The target was an inner membrane protein with a YgaP-like transmembrane domain, from Planctomycetota.

Target sequence: MCCESVTRTEFRVEEKTDPAINEQFQKDIEARILYYSQRIENIQQRLNELDSEWDIERVLETQASALTVVGVLLGITACKKWFLLPAIVGGFFLQHAITGWCPPVPLFRRLGIRTMREINQERYGLKALKGDFDEINSKTDEPPQSKALKVINAVKVDDIKRAVL

Starting minibinder sequence: DLYDEILKNPKLRRMYEGEMRPGPGSGYEIAKEIFKIMFRKIREAVKNPEKMDEVIFQLILFF

The predicted pose of the binder on its target:
């Protein structure tokens, strides 16, 4: 069919983003992975930065929620016209939740705000360079439970790794 | 409109035009700067009720 009727959860924003911008994000991720392949000792600092990066969903949620709270408070305390703000913002945010698009999405994407999928792409590429997956081998004869535990530990944040051990 | 106000910020304009790459925490910084602009508009409307319709319209058009 000419239009995708199924919006996949992790790709819905990217499908509504200019392909050139998506390509630039991919080039940036590839360049950073190459950069850190030569600077393995610096990877942990970059992973910490990625853990703090705000994805597009978090930015939109923050903007919509803040305007909603302010609009409701002003609608109660100052003038009923302020209720238009949360009503319309809520409507566009619902459209974003369903389709992955609302009017500020093109602006935020062009400003460099990434999806969680894009952030995770870089995160797990860097974890692979750091050696977090070195003990994971699908061709070993080890028990399935042992393979599973190694994978579980490899995908965890460092603090969670300590808790599991 | 609010998009014009956002692009008056030199950092945001350079990011928008591709002259400046996002750094660590850029998403948070971008959200913060845009919210400052929105809050300034809201404060203006609170102080000058005659501007209320204009400010509500600008905020709605952003979305």
């Amino acid at each position: 069919m000419c239009c995708e009727s199924v919006t996949r959860t992790e790709f819905r924003v990217e499908e509504k983003t200019d392909p050139a911008i998506n390509e630039q994000f991919q080039k940036d991720i590839e360049a950073r992975i190459l950069y850190y392949s030569q600077r393995i000792e610096n990877i942990q600092q970059r992973l910490n930065e990625l853990d703090s990066e705000w994805d597009i969903e978090r930015v939109l949620e923050t903007q919509a929620s803040a305007l909603t709270v302010v609009g409701v408070l002003l609608g109660i305390t100052a003038c009923k016209k302020w209720f238009l703000l949360p009503a319309i913002v809520g409507g566009f945010f619902l459209q974003h939740a369903i389709t992955g698009w609302c009017p500020p999405v093109p602006l935020f994407r062009r400003l460099g705000i990434r999806t969680m999928r894009e952030i995770n792409q870089e995160r797990y590429g860097l974890k692979a360079l750091k050696g977090d997956f070195d003990e994971i081998n699908s061709k070993t004869d080890e028990p399935p439970q042992s393979k599973a535990l190694k994978v579980i530990n490899a995908v965890k944040v460092d603090d969670i790794k300590r808790a599991v051990l | 409109d609010l998009y014009d106000e956002i692009l008056k910020n030199p950092k945001l304009r350079r990011m928008y035009e591709g002259e400046m790459r996002p750094g660590p925490g850029s998403g948070y910084e971008i959200a913060k700067e845009i919210f400052k602009i929105m809050f300034r508009k809201i404060r203006e409307a609170v102080k000058n009720p005659e501007k209320m319709d204009e400010v509500i319209f600008q905020l709605i058009l952003f979305f």

All structures and outcomes described here were computed rather than measured, and may not reflect real binding.

Variant Y16I/M52Y/F62L showed a predicted loss in affinity. In the binder's second helix, Tyr16 had rested against target Leu107 and Arg110, with a backbone hydrogen bond to Arg110; isoleucine reached only Leu111. In the fourth helix, Tyr52 kept target Cys79 and Trp82 but lost Lys81, while Leu62 barely reached target Pro104 and Leu107. The loss could not be assigned to any one substitution.

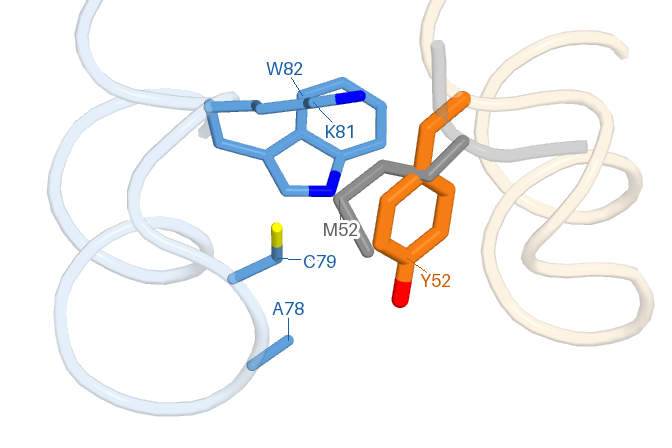
M52Y beside target Ala78, Cys79, Lys81 and Trp82, with the old side chain in gray, the new one in orange and target residues in blue. Throughout, dashed lines are the polar contacts of just the one model drawn; the description keeps to bonds found in a majority of the models.

Once F35N was introduced, the modelled interaction persisted essentially unaltered. This position in the binder's third helix exchanged a nonpolar contact with target Ala66 for a hydrogen bond to target Gln63. The two may have been of similar value, and the parent sequence was kept.

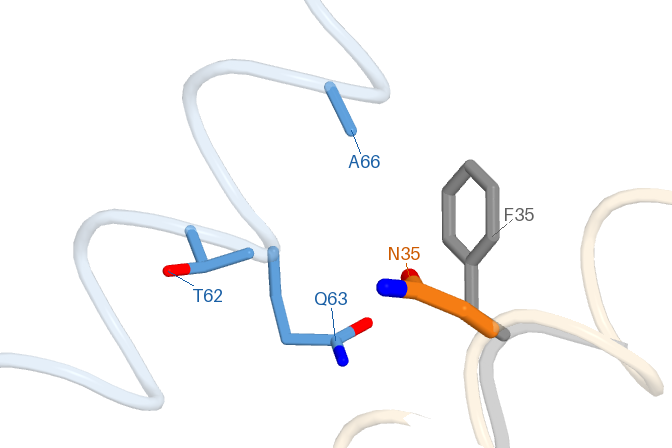
F35N beside target Thr62, Gln63 and Ala66.

With Y3L, Y28P and M52Q, predicted affinity was maintained. In the binder's first helix, leucine could not make the hydrogen bond from Tyr3 to the backbone of target Pro103, and it only grazed Leu107. Binder Pro28 still met target Trp54, and Gln52 gave up target Lys81 but hydrogen-bonded to Trp82. Gains and losses may have cancelled.

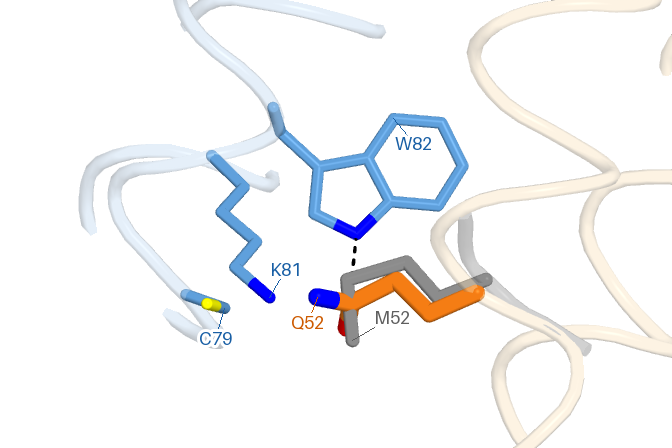
M52Q beside target Cys79, Lys81 and Trp82.

The verdict on I6V, L12S and Y16M was reduced predicted binding. Binder position 6 shifted from target Leu107 to Leu111, and position 12 remained marginal. Binder Met16 made no lasting contact where tyrosine had engaged target Leu107 and Arg110. The salt bridge from binder Arg21 to target Asp28 also disappeared, so the disturbance extended beyond the substituted sites.

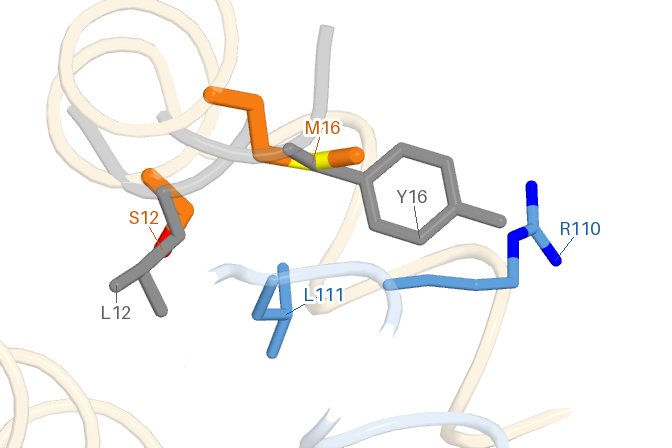
Y16M and L12S near target Arg110 and Leu111, with the old binder superposed on the new pose.

Variant F63M showed no appreciable change in computed affinity. The binder's terminal Phe63 had sat among target Gln63, Leu67, Val89, Phe92 and Pro104. Methionine, flexible and still hydrophobic, retained Gln63, Leu67 and Val89, suggesting that the ring was dispensable. The substitution was not adopted at this point.

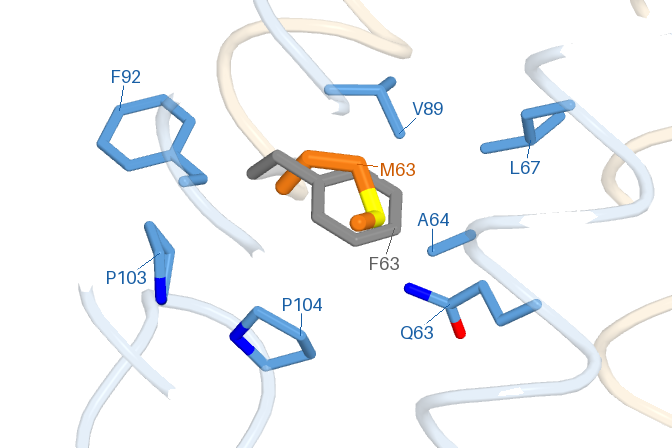
F63M among target Gln63, Leu67, Val89, Phe92 and Pro104.

Once P24Y, V46W and I60W were introduced, the predicted interaction weakened, and the binder could not be placed reliably. In the parent sequence, loop residue Pro24 had touched target Glu49, Val46 had lain close to target Leu74, and Ile60 had fitted against target Leu84 and Ile88. Every replacement was a large aromatic, so crowding was a plausible but unproven cause.

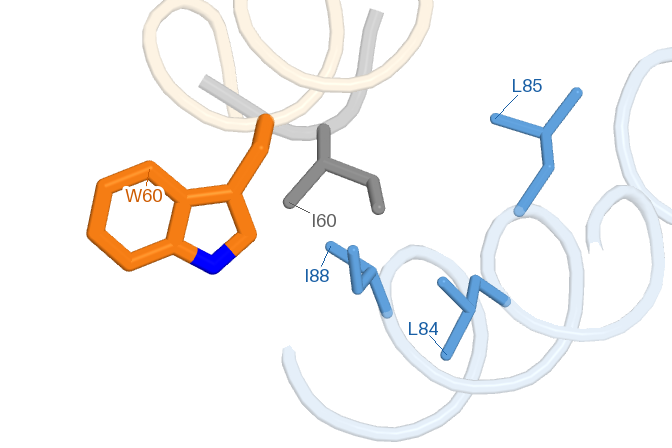
I60W beside target Leu84, Leu85 and Ile88.

With I42E, A45Y and F63I, predicted affinity worsened sharply, and no dependable pose emerged. Binder Ile42 had contacted target Val70 and Trp82, and Ala45 had also lain against Trp82. The variant put a charge and a bulky ring on that nonpolar face, and a shorter, branched side chain in the terminal site near target Leu67. Any of these could have contributed.

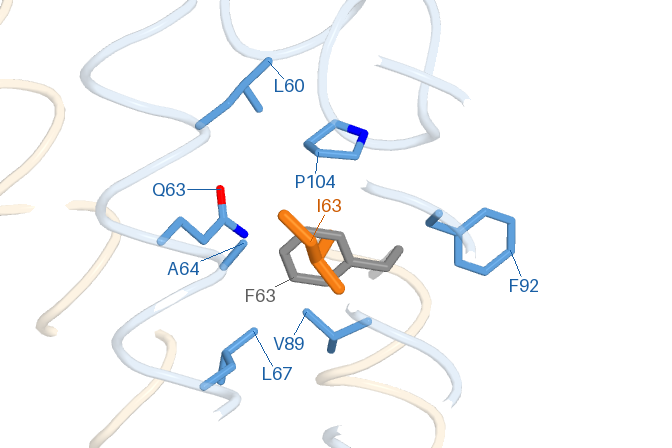
F63I among target Gln63, Leu67, Val89, Phe92 and Pro104.

For F62H, the verdict was essentially unchanged predicted binding. Binder Phe62 had leaned on target Pro104 and Leu107, whereas the smaller, more polar histidine only brushed these and their neighbours. The hydrogen bond from binder Tyr3 also went. Close packing at position 62 therefore seemed optional.

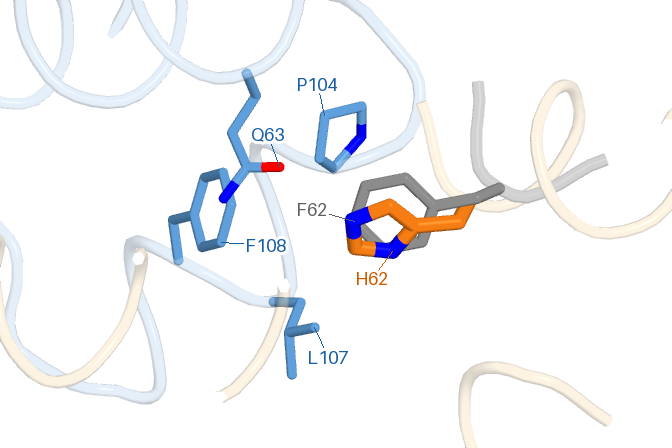
F62H beside target Gln63, Pro104, Leu107 and Phe108.

Variant Y3L/E50K/F62Y likewise left computed affinity about where it was. Binder Leu3 again lacked the bond to target Pro103, and position 50 had no persistent target contact with either charge. Binder Tyr62 kept target Pro104 and lost Leu107, but hydrogen-bonded to Gln63, perhaps in compensation.

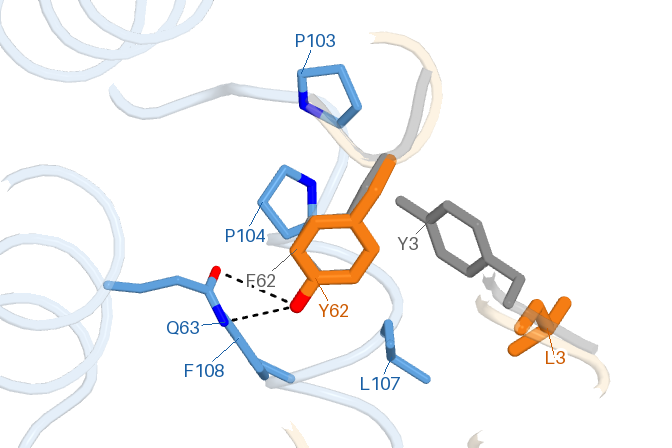
F62Y and Y3L near target Gln63, Pro103, Pro104, Leu107 and Phe108.

Once P22L was introduced, the modelled interaction held about steady. Proline in this binder loop had touched target Gly112, while leucine lay loosely near target Ala31 and Arg32. Binder Arg21 lost its salt bridge to target Asp28, and binder Asp53 its packing against target Lys81, apparently at little cost.

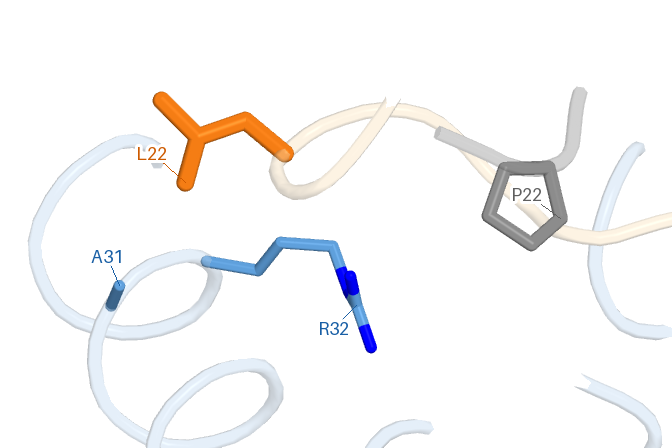
P22L near target Ala31 and Arg32, with the old binder superposed on the new pose.

With A45E alone, predicted affinity worsened, and the pose became uncertain. Alanine in the binder's third helix had sat against target Trp82. Glutamate is longer and costly to shield from water. Together with the earlier variant containing A45Y, this suggested a tight site suited to a small nonpolar residue.

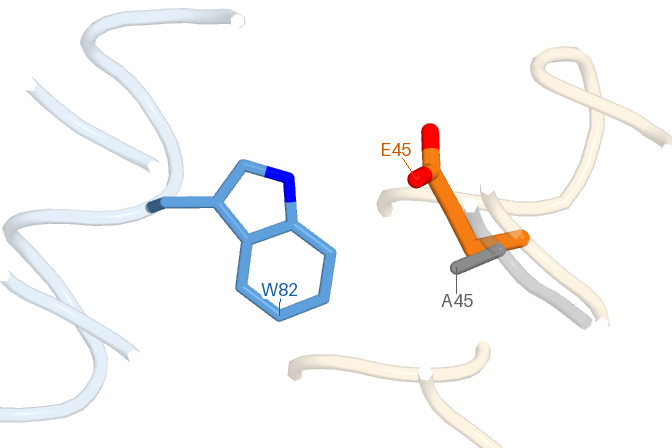
A45E beside target Trp82.

The verdict on Y16L, D53E and F63L was weaker predicted binding. Binder Leu16 preserved tyrosine's contacts and added target Leu111, and Glu53 kept the salt bridge to target Lys81 but not the packing. Binder Leu63 held only target Leu67 and Val89, and binder Tyr3, Ile6 and Ile56 also lost contacts. These scattered changes pointed to no single cause.

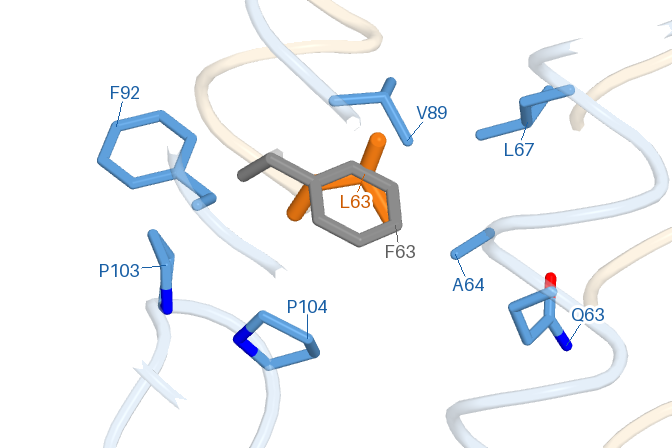
F63L among target Gln63, Leu67, Val89, Phe92 and Pro104.

Variant A31S/I34V/F63H showed no real change in predicted affinity. In the binder's third helix, Ser31 met target Trp54 and Val59 more closely than alanine had, and Val34 preserved isoleucine's contact with target Phe108. Binder His63 kept only target Leu67 and Val89, just as leucine had, so that reduced footprint did not by itself explain the preceding loss.

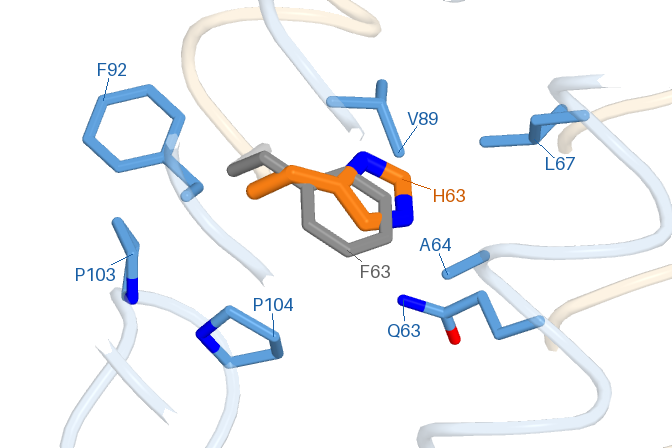
F63H among target Gln63, Leu67, Val89, Phe92 and Pro104.

Once G27E was introduced, the computed interaction remained much the same. Gly27, early in the binder's third helix, had scarcely reached target Trp54, Val59 and Ile113. Glutamate contacted Trp54 and Ile113 and hydrogen-bonded to the Trp54 backbone, but it also came close to target Glu53. Repulsion between the carboxylates may have offset the better fit.

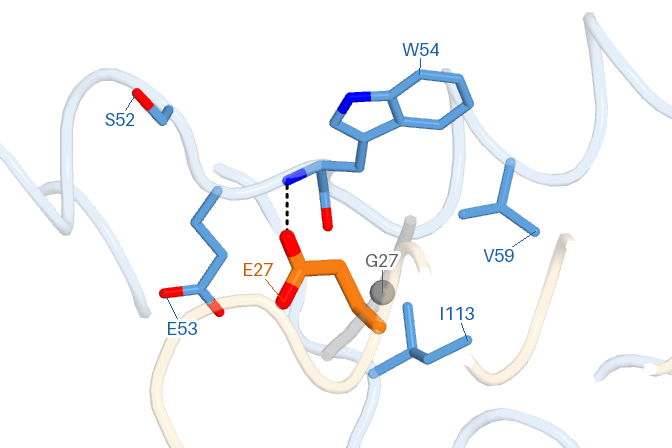
G27E beside target Glu53, Trp54, Val59 and Ile113.

With G27A, predicted affinity improved. The binder's new methyl group filled space against target Trp54 and Ile113 without bringing a charge near Glu53. Alanine also favors helices more than glycine does, which may have helped. Although binder Asp53 lost its packing against target Lys81, this variant became the parent sequence.

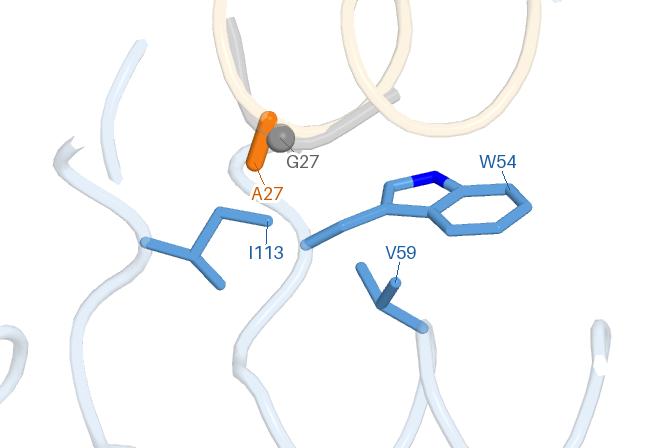
G27A beside target Trp54, Val59 and Ile113.

The verdict on F35L was improved predicted binding. In the updated parent sequence, Phe35 had touched target Thr62, Gln63 and Ala66. Leucine retained only Gln63, while binder Ala31 gained contact with target Trp54. A smaller side chain that remained hydrophobic, unlike the earlier asparagine, may have let the helix settle better. F35L was carried forward alongside G27A.

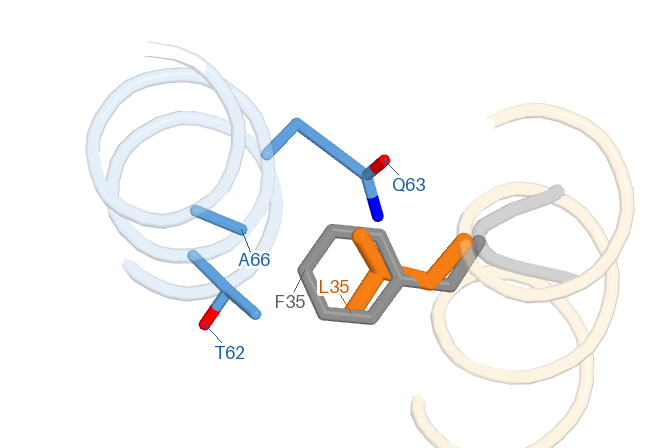
F35L beside target Thr62, Gln63 and Ala66.

Variant M15L/I30T/F63M showed a predicted gain in affinity. In the binder's second helix, Leu15 nestled against target Leu111, which methionine had only skimmed. Binder Thr30 kept Leu111 but lost Ile113, and Met63 kept target Gln63, Ala64, Leu67 and Val89 while releasing Phe92 and Pro104. More contacts were lost than gained, so they did not readily explain the result, and F63M alone had been neutral in the starting sequence. All three substitutions entered the parent sequence.

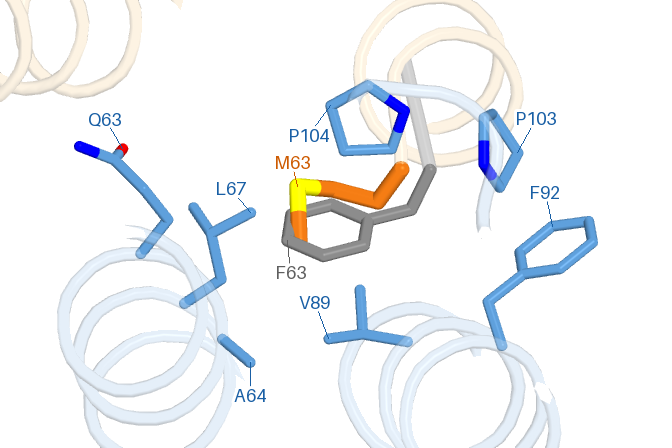
F63M among target Gln63, Ala64, Leu67, Val89, Phe92 and Pro104.

Once R21H, V46A and I60F were introduced, the modelled interaction weakened. Binder His21 did not sustain arginine's salt bridge to target Asp28, Ala46 drew away from target Leu74, and Phe60 kept target Ile88 but lost Leu84. Binder Met63 also traded target Ala64 and Leu67 for Phe92. The separate effects were unresolved, and the parent sequence was retained.

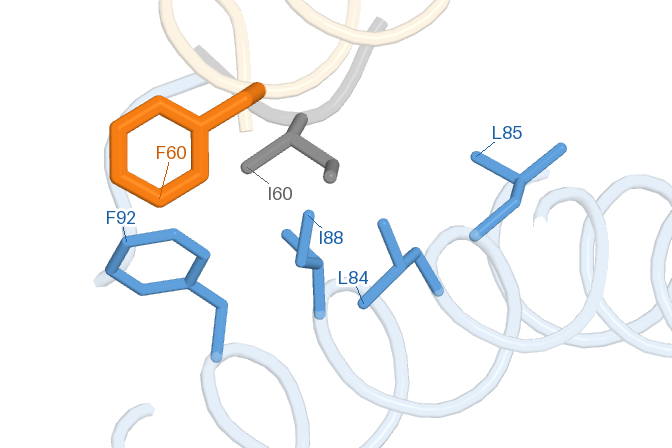
I60F beside target Leu84, Leu85, Ile88 and Phe92.

The best design overall carried M15L, G27A, I30T, F35L and F63M. It was predicted to bind far better than the start, with a confidently modelled interface.

Final sequence: DLYDEILKNPKLRRLYEGEMRPGPGSAYETAKEILKIMFRKIREAVKNPEKMDEVIFQLILFM

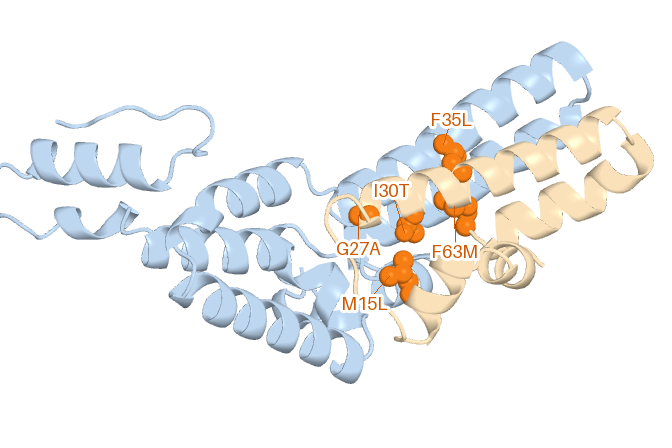
The final complex, with the target in pale blue, the binder in pale orange and side chains that differ from the start as orange spheres.

The predictions favored a closely fitted, largely hydrophobic binder face. Binder Met38, Phe39, Ile42 and Val46 followed target Leu67, Val70 and Leu74. Binder Ile42, Ala45, Met52 and Ile56 surrounded target Trp82, and Leu59 and Ile60 covered target Leu84, Leu85 and Ile88. Binder Leu15, Tyr16, Thr30, Ile34 and Phe62 engaged the stretch from target Pro104 to Leu111. Salt bridges from binder Arg21 to target Asp28 and from binder Asp53 to target Lys81 completed the interface, though the former could be lost without a clear penalty.

The best-supported preferences were for alanine at binder position 27, beside target Trp54, leucine at 35, beside target Gln63, and alanine at 45, against target Trp82. Position 62 tolerated polar aromatics, and 63 accepted methionine. The predictions argued against glutamate at 45, and it brought no benefit at 27. More tentatively, since these substitutions came only in combination, they favored keeping binder Tyr16 and avoiding charge at 42 or large aromatics at 45, 46 and 60.